# Reshaping a nanobody against an MGMT family protein

Our target is an MGMT family protein from Bacillota. The site we're looking at combines helices and loops, with greasy side chains lying among charged ones. Every structure and outcome here is a model's prediction, plausible but unmeasured.

Here is the target: MEPKNPSEPSFAQRVEEALLQVPPGRVVTYGGLALLAGRPRAARAVGMLMARNPYGELLPCHRVVSASGELSSRSFRQEQARRLRAEGVEVVDFHVDLSRYGWDGRSRS

And here is our starting binder, a nanobody: QVQLQESGGGLVQAGGSLRLSCAASGTTFIVKNMGWYRQAPGKEREFVATIDRNGNTNYADSVKGRFTISRDNAKNTVYLQMNSLKPEDTAVYYCAVLIRPGKLKVYWGQGTQVTVSS

Folding the sequences together gives this model.
Amino acid sequence: MEPKNPSEPSFAQRVEEALLQVPPGRVVTYGGLALLAGRPRAARAVGMLMARNPYGELLPCHRVVSASGELSSRSFRQEQARRLRAEGVEVVDFHVDLSRYGWDGRSRS
Amino acid sequence: QVQLQESGGGLVQAGGSLRLSCAASGTTFIVKNMGWYRQAPGKEREFVATIDRNGNTNYADSVKGRFTISRDNAKNTVYLQMNSLKPEDTAVYYCAVLIRPGKLKVYWGQGTQVTVSS
């Protein structure tokens, strides 16, 4: 949902800012980002934003996974796995254990 | 307005080293993540390295272990120390910075040529 006042951050901007806070070695779900951005039911919209990411590697989209911990699209999942492993995240069959690596919005590092 | 000034490129023999710098200047902004990209002739621009405000880094596999990204937050400057250079590192190197306040926006430098001769 776009903000009605142009001076307020859009949903997209709130998602971007939340994602910039996810530390290396941690992951967040699309639904988790939607919640942090103030629209807890907007996981699909977050997915669309990540797919259209105009910031490249400057925005850490590789840290976003599904609710089950499954990595993103088939065309990106190999590179995503490589980046997560470089940050110390265990990736098995393109899946991350959210109980070990999930980030809940609290600063840990 | 935000301006980016890159420096440090040039011609170097294989095995040599170069240090690139990119300073962001202008009105007061919060500089978020900073990074380096490169583009060789006839190829798409590719990711080299990023660094966040806390100093956490990420590298492309092709440069890991040879290149080191760093930043000086007081100067809003990002650096790329490039060691053990290879001819395949030949490219125009671009710095990129994410900046607030307001809408998040990427600013790109003009590019600096790095040429590695065999």

Numbering runs sequentially along each chain, with no antibody scheme. On the target, find the helix bearing Gln13, Glu16, Glu17 and Leu20, the loop bearing Tyr55, Glu57 and Leu58, and the helical pair Arg82 and Arg83. In each round, a script makes swaps in the best binder so far, the incumbent.

## Round 1: G35R

We begin in CDR1, where Gly35, which just grazes target Leu58, becomes arginine. The model says G35R greatly weakens the interface. It finds no reliable pose, perhaps because there is too little room for arginine. We keep the starting design.

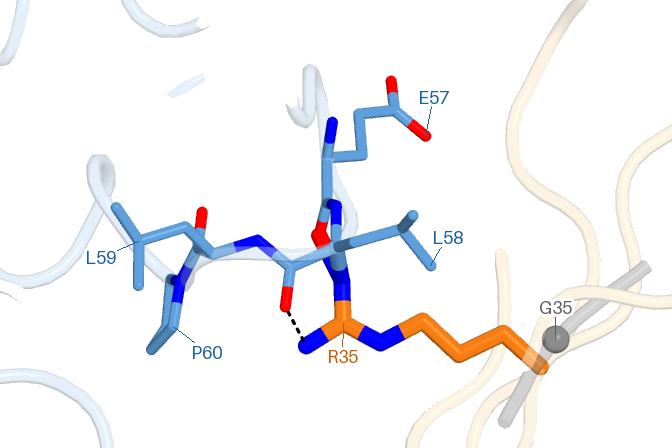
G35R, with the old residue in gray, the new in orange, and target Glu57, Leu58, Leu59 and Pro60 in blue. Dashes in these pictures mark polar contacts in a single prediction; the description keeps to bonds found in a majority of the models.

## Round 2: N58K, L98Y, R100S

In CDR2, Asn58 brushes target His62 and Arg83. In CDR3, Leu98 rests on target Tyr55 and Leu58, and Arg100 forms a salt bridge with target Glu17. The N58K, L98Y, R100S variant is predicted to bind far worse. Its placement is uncertain, and we can't divide the blame among the swaps.

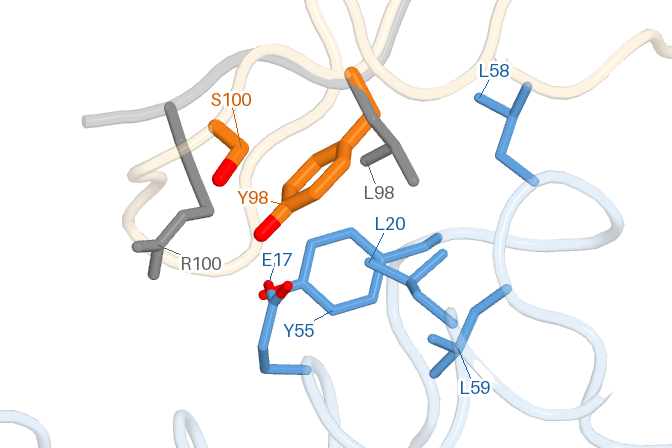
L98Y and R100S laid onto the earlier pose, beside target Glu17, Leu20, Tyr55 and Leu58.

## Round 3: T50S, N56L, R100E

The binder's Thr50 sits against target Glu57 and Leu58, its Asn56 against target Pro24, and its Arg100 pairs with target Glu17. In the model, the combined T50S, N56L, R100E change seems to hurt.

Binder Leu56 keeps its neighbor and adds target Glu87. But the binder's Ser50 hardly reaches its partners, and its Glu100 faces the negative charge of target Glu17. Lost packing and repulsion could both contribute.

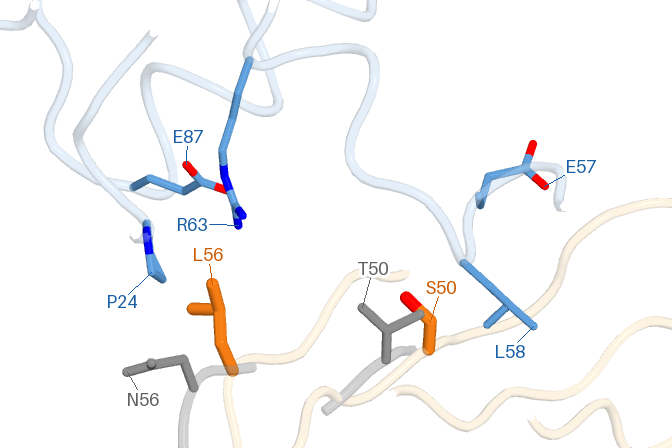
N56L and T50S near target Pro24, Glu57, Leu58 and Glu87.

## Round 4: A96L

Ala96, at the base of CDR3 and in faint contact with target Leu58, becomes leucine. We enter A96L as a large predicted regression from the incumbent. No dependable pose emerges, so crowding by the bigger side chain is only a guess.

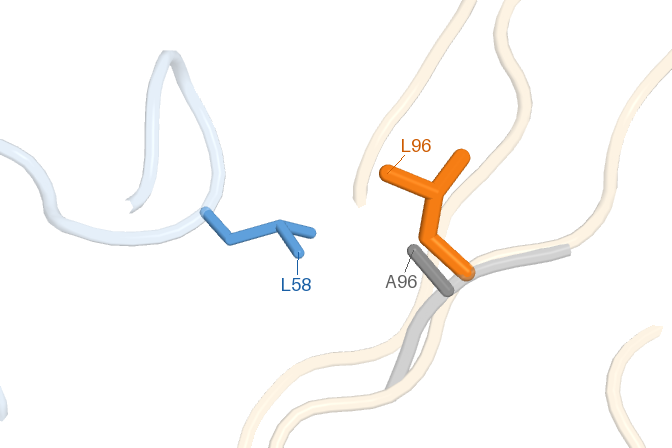
A96L beside target Leu58.

## Round 5: N58M

Binder Asn58, which only skims target His62 and Arg83, becomes methionine. On this prediction, N58M would make binding much stronger, and we carry it forward.

Methionine settles against target Glu57, His62 and Arg83, while binder Tyr59 gains a backbone hydrogen bond to target Arg82. A flexible, uncharged chain probably suits the carbon-rich parts of these polar neighbors.

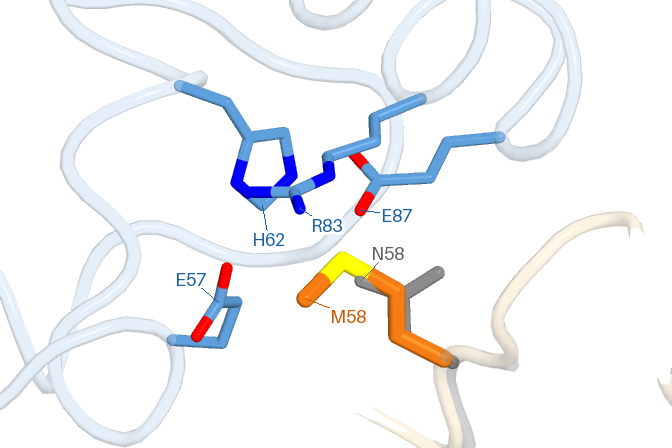
N58M among target Glu57, His62, Arg83 and Glu87.

## Round 6: G35R, A96V, K103R

Binder Gly35 and Ala96 both graze target Leu58, while Lys103 in CDR3 leans on target Gln13. Together, G35R, A96V and K103R are computed to be strongly unfavorable for binding. The model can't place this variant with confidence. G35R did similar harm alone, so we learn little about its companions.

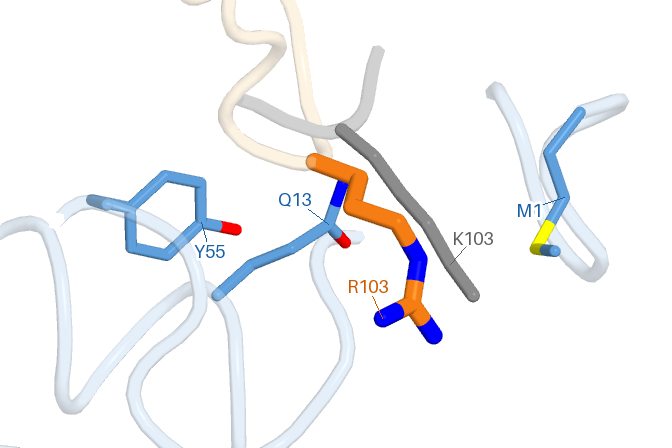
K103R laid onto the earlier pose, near target Met1, Gln13 and Tyr55.

## Round 7: M58K

Binder Met58, lying against target Glu57, His62 and Arg83, becomes lysine. The model says M58K weakens the interface severely.

Lysine keeps only its contact with target Arg83, putting like charges together. The binder's Lys32 and Tyr37 gain some packing, but its Tyr59 loses the hydrogen bond and its Leu104 leaves target Leu20. Length alone apparently isn't enough, and repulsion is a likely culprit.

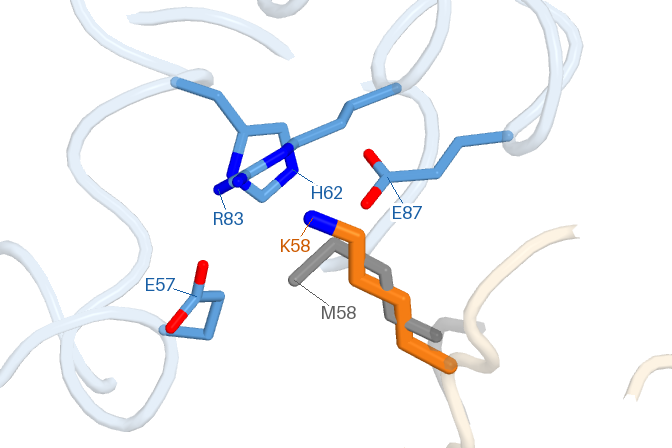
M58K among target Glu57, His62, Arg83 and Glu87.

## Round 8: K32Y

In CDR1, Lys32 makes a salt bridge with target Glu17. The K32Y variant is expected to bind about as well, so the incumbent stays. Tyrosine gives up the bridge and rests on target Leu20, which looks like an even trade.

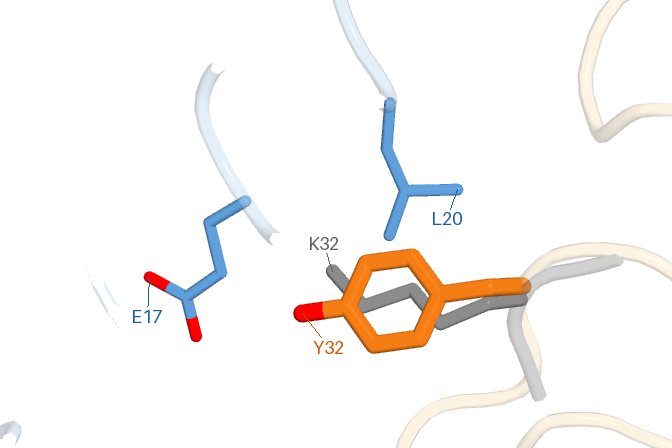
K32Y beside target Glu17 and Leu20.

## Round 9: Y59S

Tyr59 in CDR2 has that backbone hydrogen bond to target Arg82. The Y59S change seems to do next to nothing for predicted binding, and we leave it behind. Serine makes no lasting contact, while binder Lys32 picks up target Leu20. Either the bond matters little or the new packing compensates.

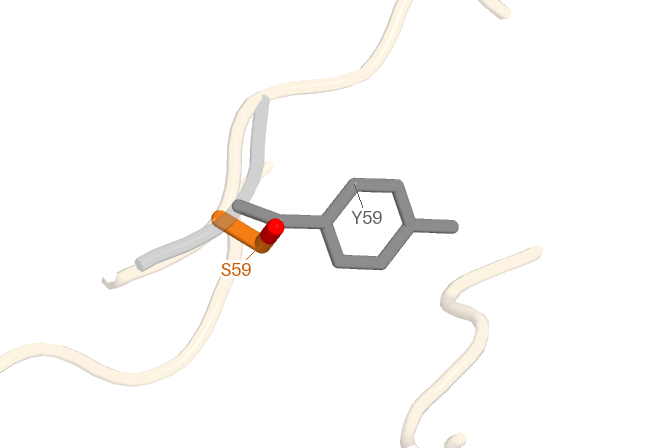
Y59S, with no target residue close enough to draw.

## Round 10: Y59K

The same binder Tyr59, bonded through its backbone to target Arg82, now becomes lysine. Y59K goes down as essentially no predicted change from the incumbent, which stays. Lysine brushes target Arg82, and binder Lys32 again reaches target Leu20. The side chain here appears to matter little.

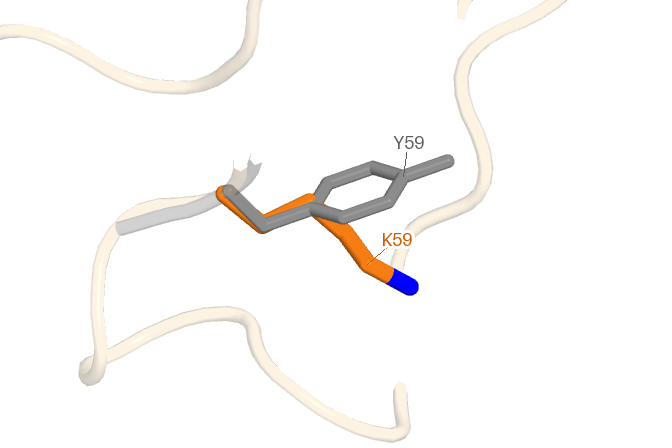
Y59K, with no target residue within drawing range.

## Round 11: G35D

Binder Gly35, at the edge of contact with target Leu58, becomes aspartate. On this prediction, G35D would make binding much weaker. There is no trustworthy pose. Both charges have now fared badly here, suggesting a shortage of space, a cost for burying charge, or both.

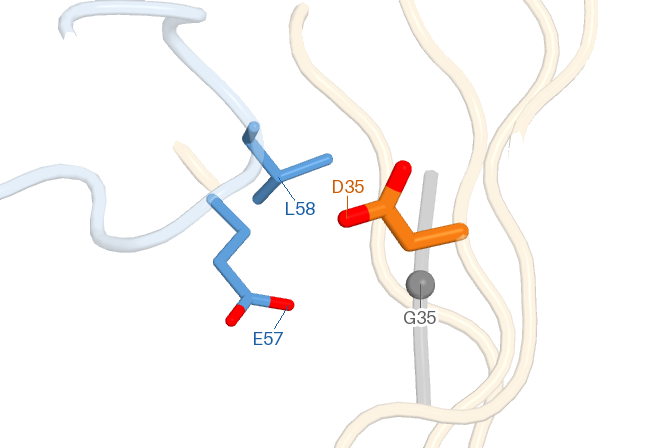
G35D beside target Glu57 and Leu58.

## Round 12: K32P

Binder Lys32, the partner of target Glu17, becomes proline. K32P is modelled as unfavorable for binding. Proline holds no steady contact, and binder Tyr59 loses its bond to target Arg82. Unlike tyrosine, proline seems to offer nothing in return for the salt bridge, and it may also strain CDR1.

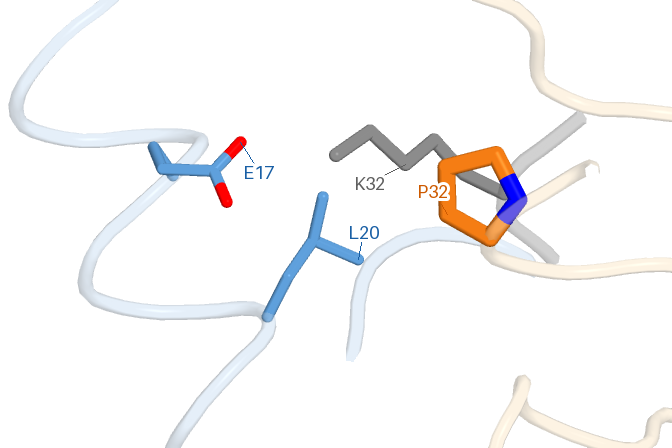
K32P beside target Glu17 and Leu20.

## Round 13: L104G

Leu104 in CDR3 lies against target Glu16, Leu20 and Tyr55, and this swap removes its side chain. The model says L104G strengthens the interface, so it joins N58M in the incumbent.

Glycine makes a backbone hydrogen bond to target Tyr55. Binder Pro101 now meets target Glu17 and Leu20, and binder Lys32 also reaches that leucine. The binder's Arg100 salt bridge and Tyr59 hydrogen bond both go. Less bulk and more flexibility may let CDR3 settle differently.

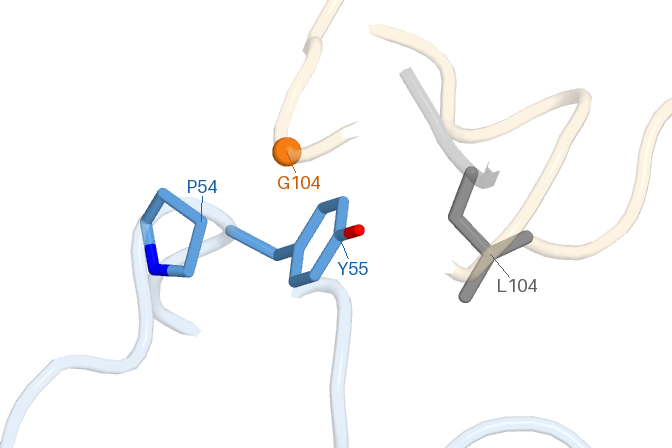
L104G with the old binder laid onto the new pose, near target Pro54 and Tyr55.

## Round 14: T28S, F29D, K32Y

In CDR1, Thr28 and Phe29 have no regular target contact, while Lys32 engages target Glu17 and Leu20. The T28S, F29D, K32Y variant is predicted to bind better, and all three swaps carry forward.

Binder Ser28 and Asp29 likewise find no steady partner. Binder Tyr32 keeps only target Leu20, and binder Met58 loses target His62. These contacts don't explain the gain. K32Y alone was neutral in an earlier incumbent, so we can't credit any single swap.

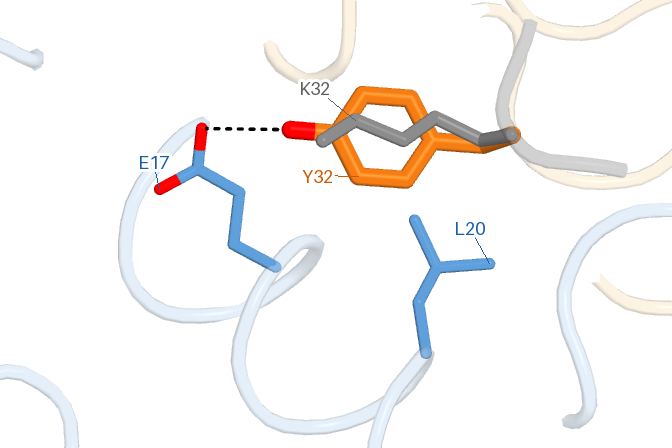
K32Y with target Glu17 and Leu20.

## Round 15: G35P, T50N, N56L

The binder's Gly35 skims target Leu58, its Thr50 presses on target Glu57 and Leu58, and its Asn56 on target Pro24. The G35P, T50N, N56L change seems to hurt modelled binding badly. No convincing pose appears. Proline could disrupt the strand around binder position 35, but this round doesn't isolate it.

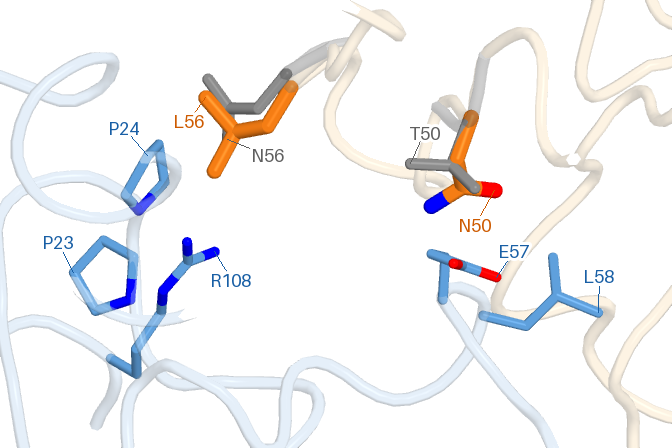
T50N and N56L laid onto the earlier pose, near target Pro24, Glu57, Leu58 and Arg108.

## Round 16: P101R

Pro101 in CDR3, nestled against target Glu17 and Leu20, becomes arginine. We log P101R as a steep predicted regression from the incumbent.

Arginine finds no stable partner. Binder Gly102 loses its backbone hydrogen bonds to target Glu16 and Tyr55, and binder Thr50 comes off target Leu58. Binder Arg100 gains target Gln13 and Glu16, and binder Tyr32 gains target Glu17, apparently without making up the loss. Proline probably supplies loop shape as well as packing.

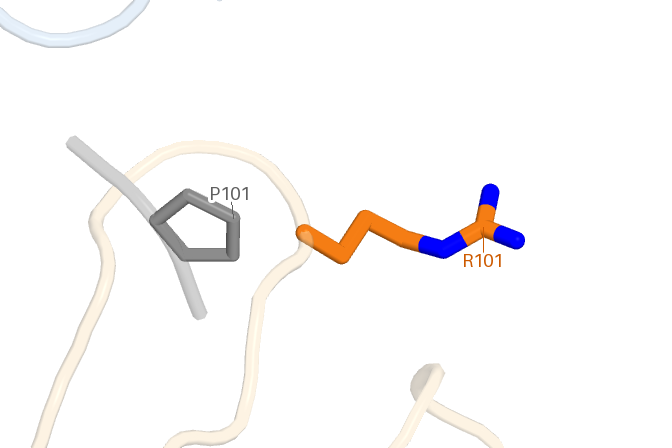
P101R with the old binder laid onto the new pose and no target residue close enough to draw.

## Round 17: L98Y

Leu98 in CDR3, tucked among target Leu20, Tyr55 and Leu58, becomes tyrosine. On this prediction, L98Y would make binding far weaker.

Tyrosine adds a hydrogen bond to target Glu16 and keeps target Leu20 and Tyr55, but loses target Leu58. Binder Lys103 also loses its backbone bond to target Tyr55. The larger ring likely fits this greasy patch poorly.

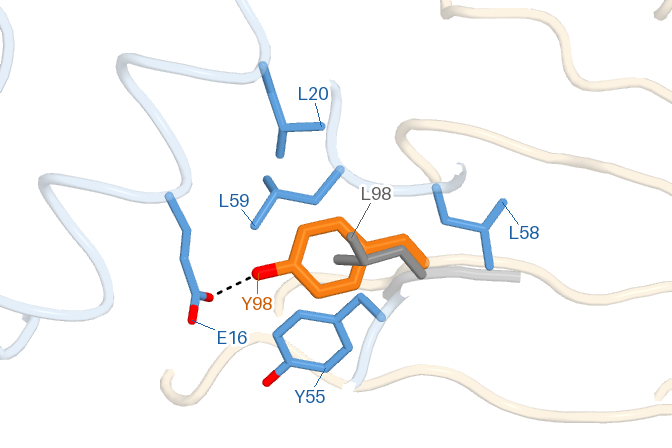
L98Y among target Glu16, Leu20, Tyr55 and Leu58.

## The final design: T28S, F29D, K32Y, N58M, L104G

Our best design is the one from round 14. It has a confidently modelled interface and is predicted to bind far better than the start.

Here is its sequence: QVQLQESGGGLVQAGGSLRLSCAASGTSDIVYNMGWYRQAPGKEREFVATIDRNGNTMYADSVKGRFTISRDNAKNTVYLQMNSLKPEDTAVYYCAVLIRPGKGKVYWGQGTQVTVSS

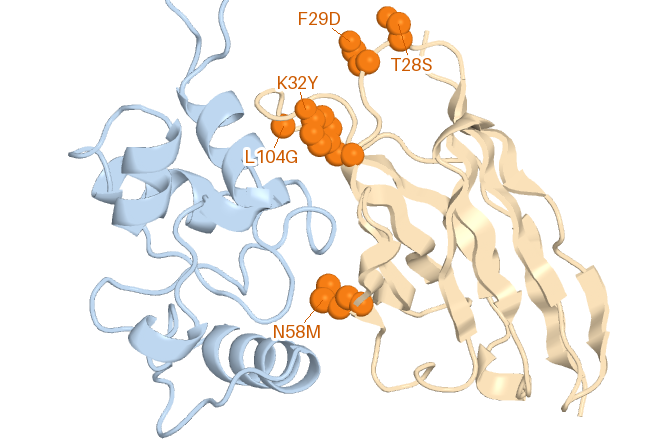
The final complex, target pale blue and binder pale orange, with side chains that differ from the start as orange spheres.

So what does this target want? The predictions favor covering its Leu20, Tyr55 and Leu58 with well-fitted hydrophobic groups: the binder's Tyr32, Leu98, Pro101 and Val106. Around target Glu57 and Leu58, the binder retains hydrogen bonds from Asn33 and Tyr37 and packing from Phe47 and Thr50, while its Asp61 pairs with target Arg82. None of those five is tested alone.

At binder position 58, the predictions favor long, uncharged methionine beside target Arg83. In CDR3, they favor proline at 101 and glycine at 104, with the loop's backbone bonding to target Glu16 and Tyr55. Binder position 59 looks tolerant, and 32 accepts lysine or tyrosine.

And what should the binder avoid? The predictions argue against enlarging Gly35 or Ala96, and against lysine at 58, tyrosine at 98, arginine at 101 and proline at 32.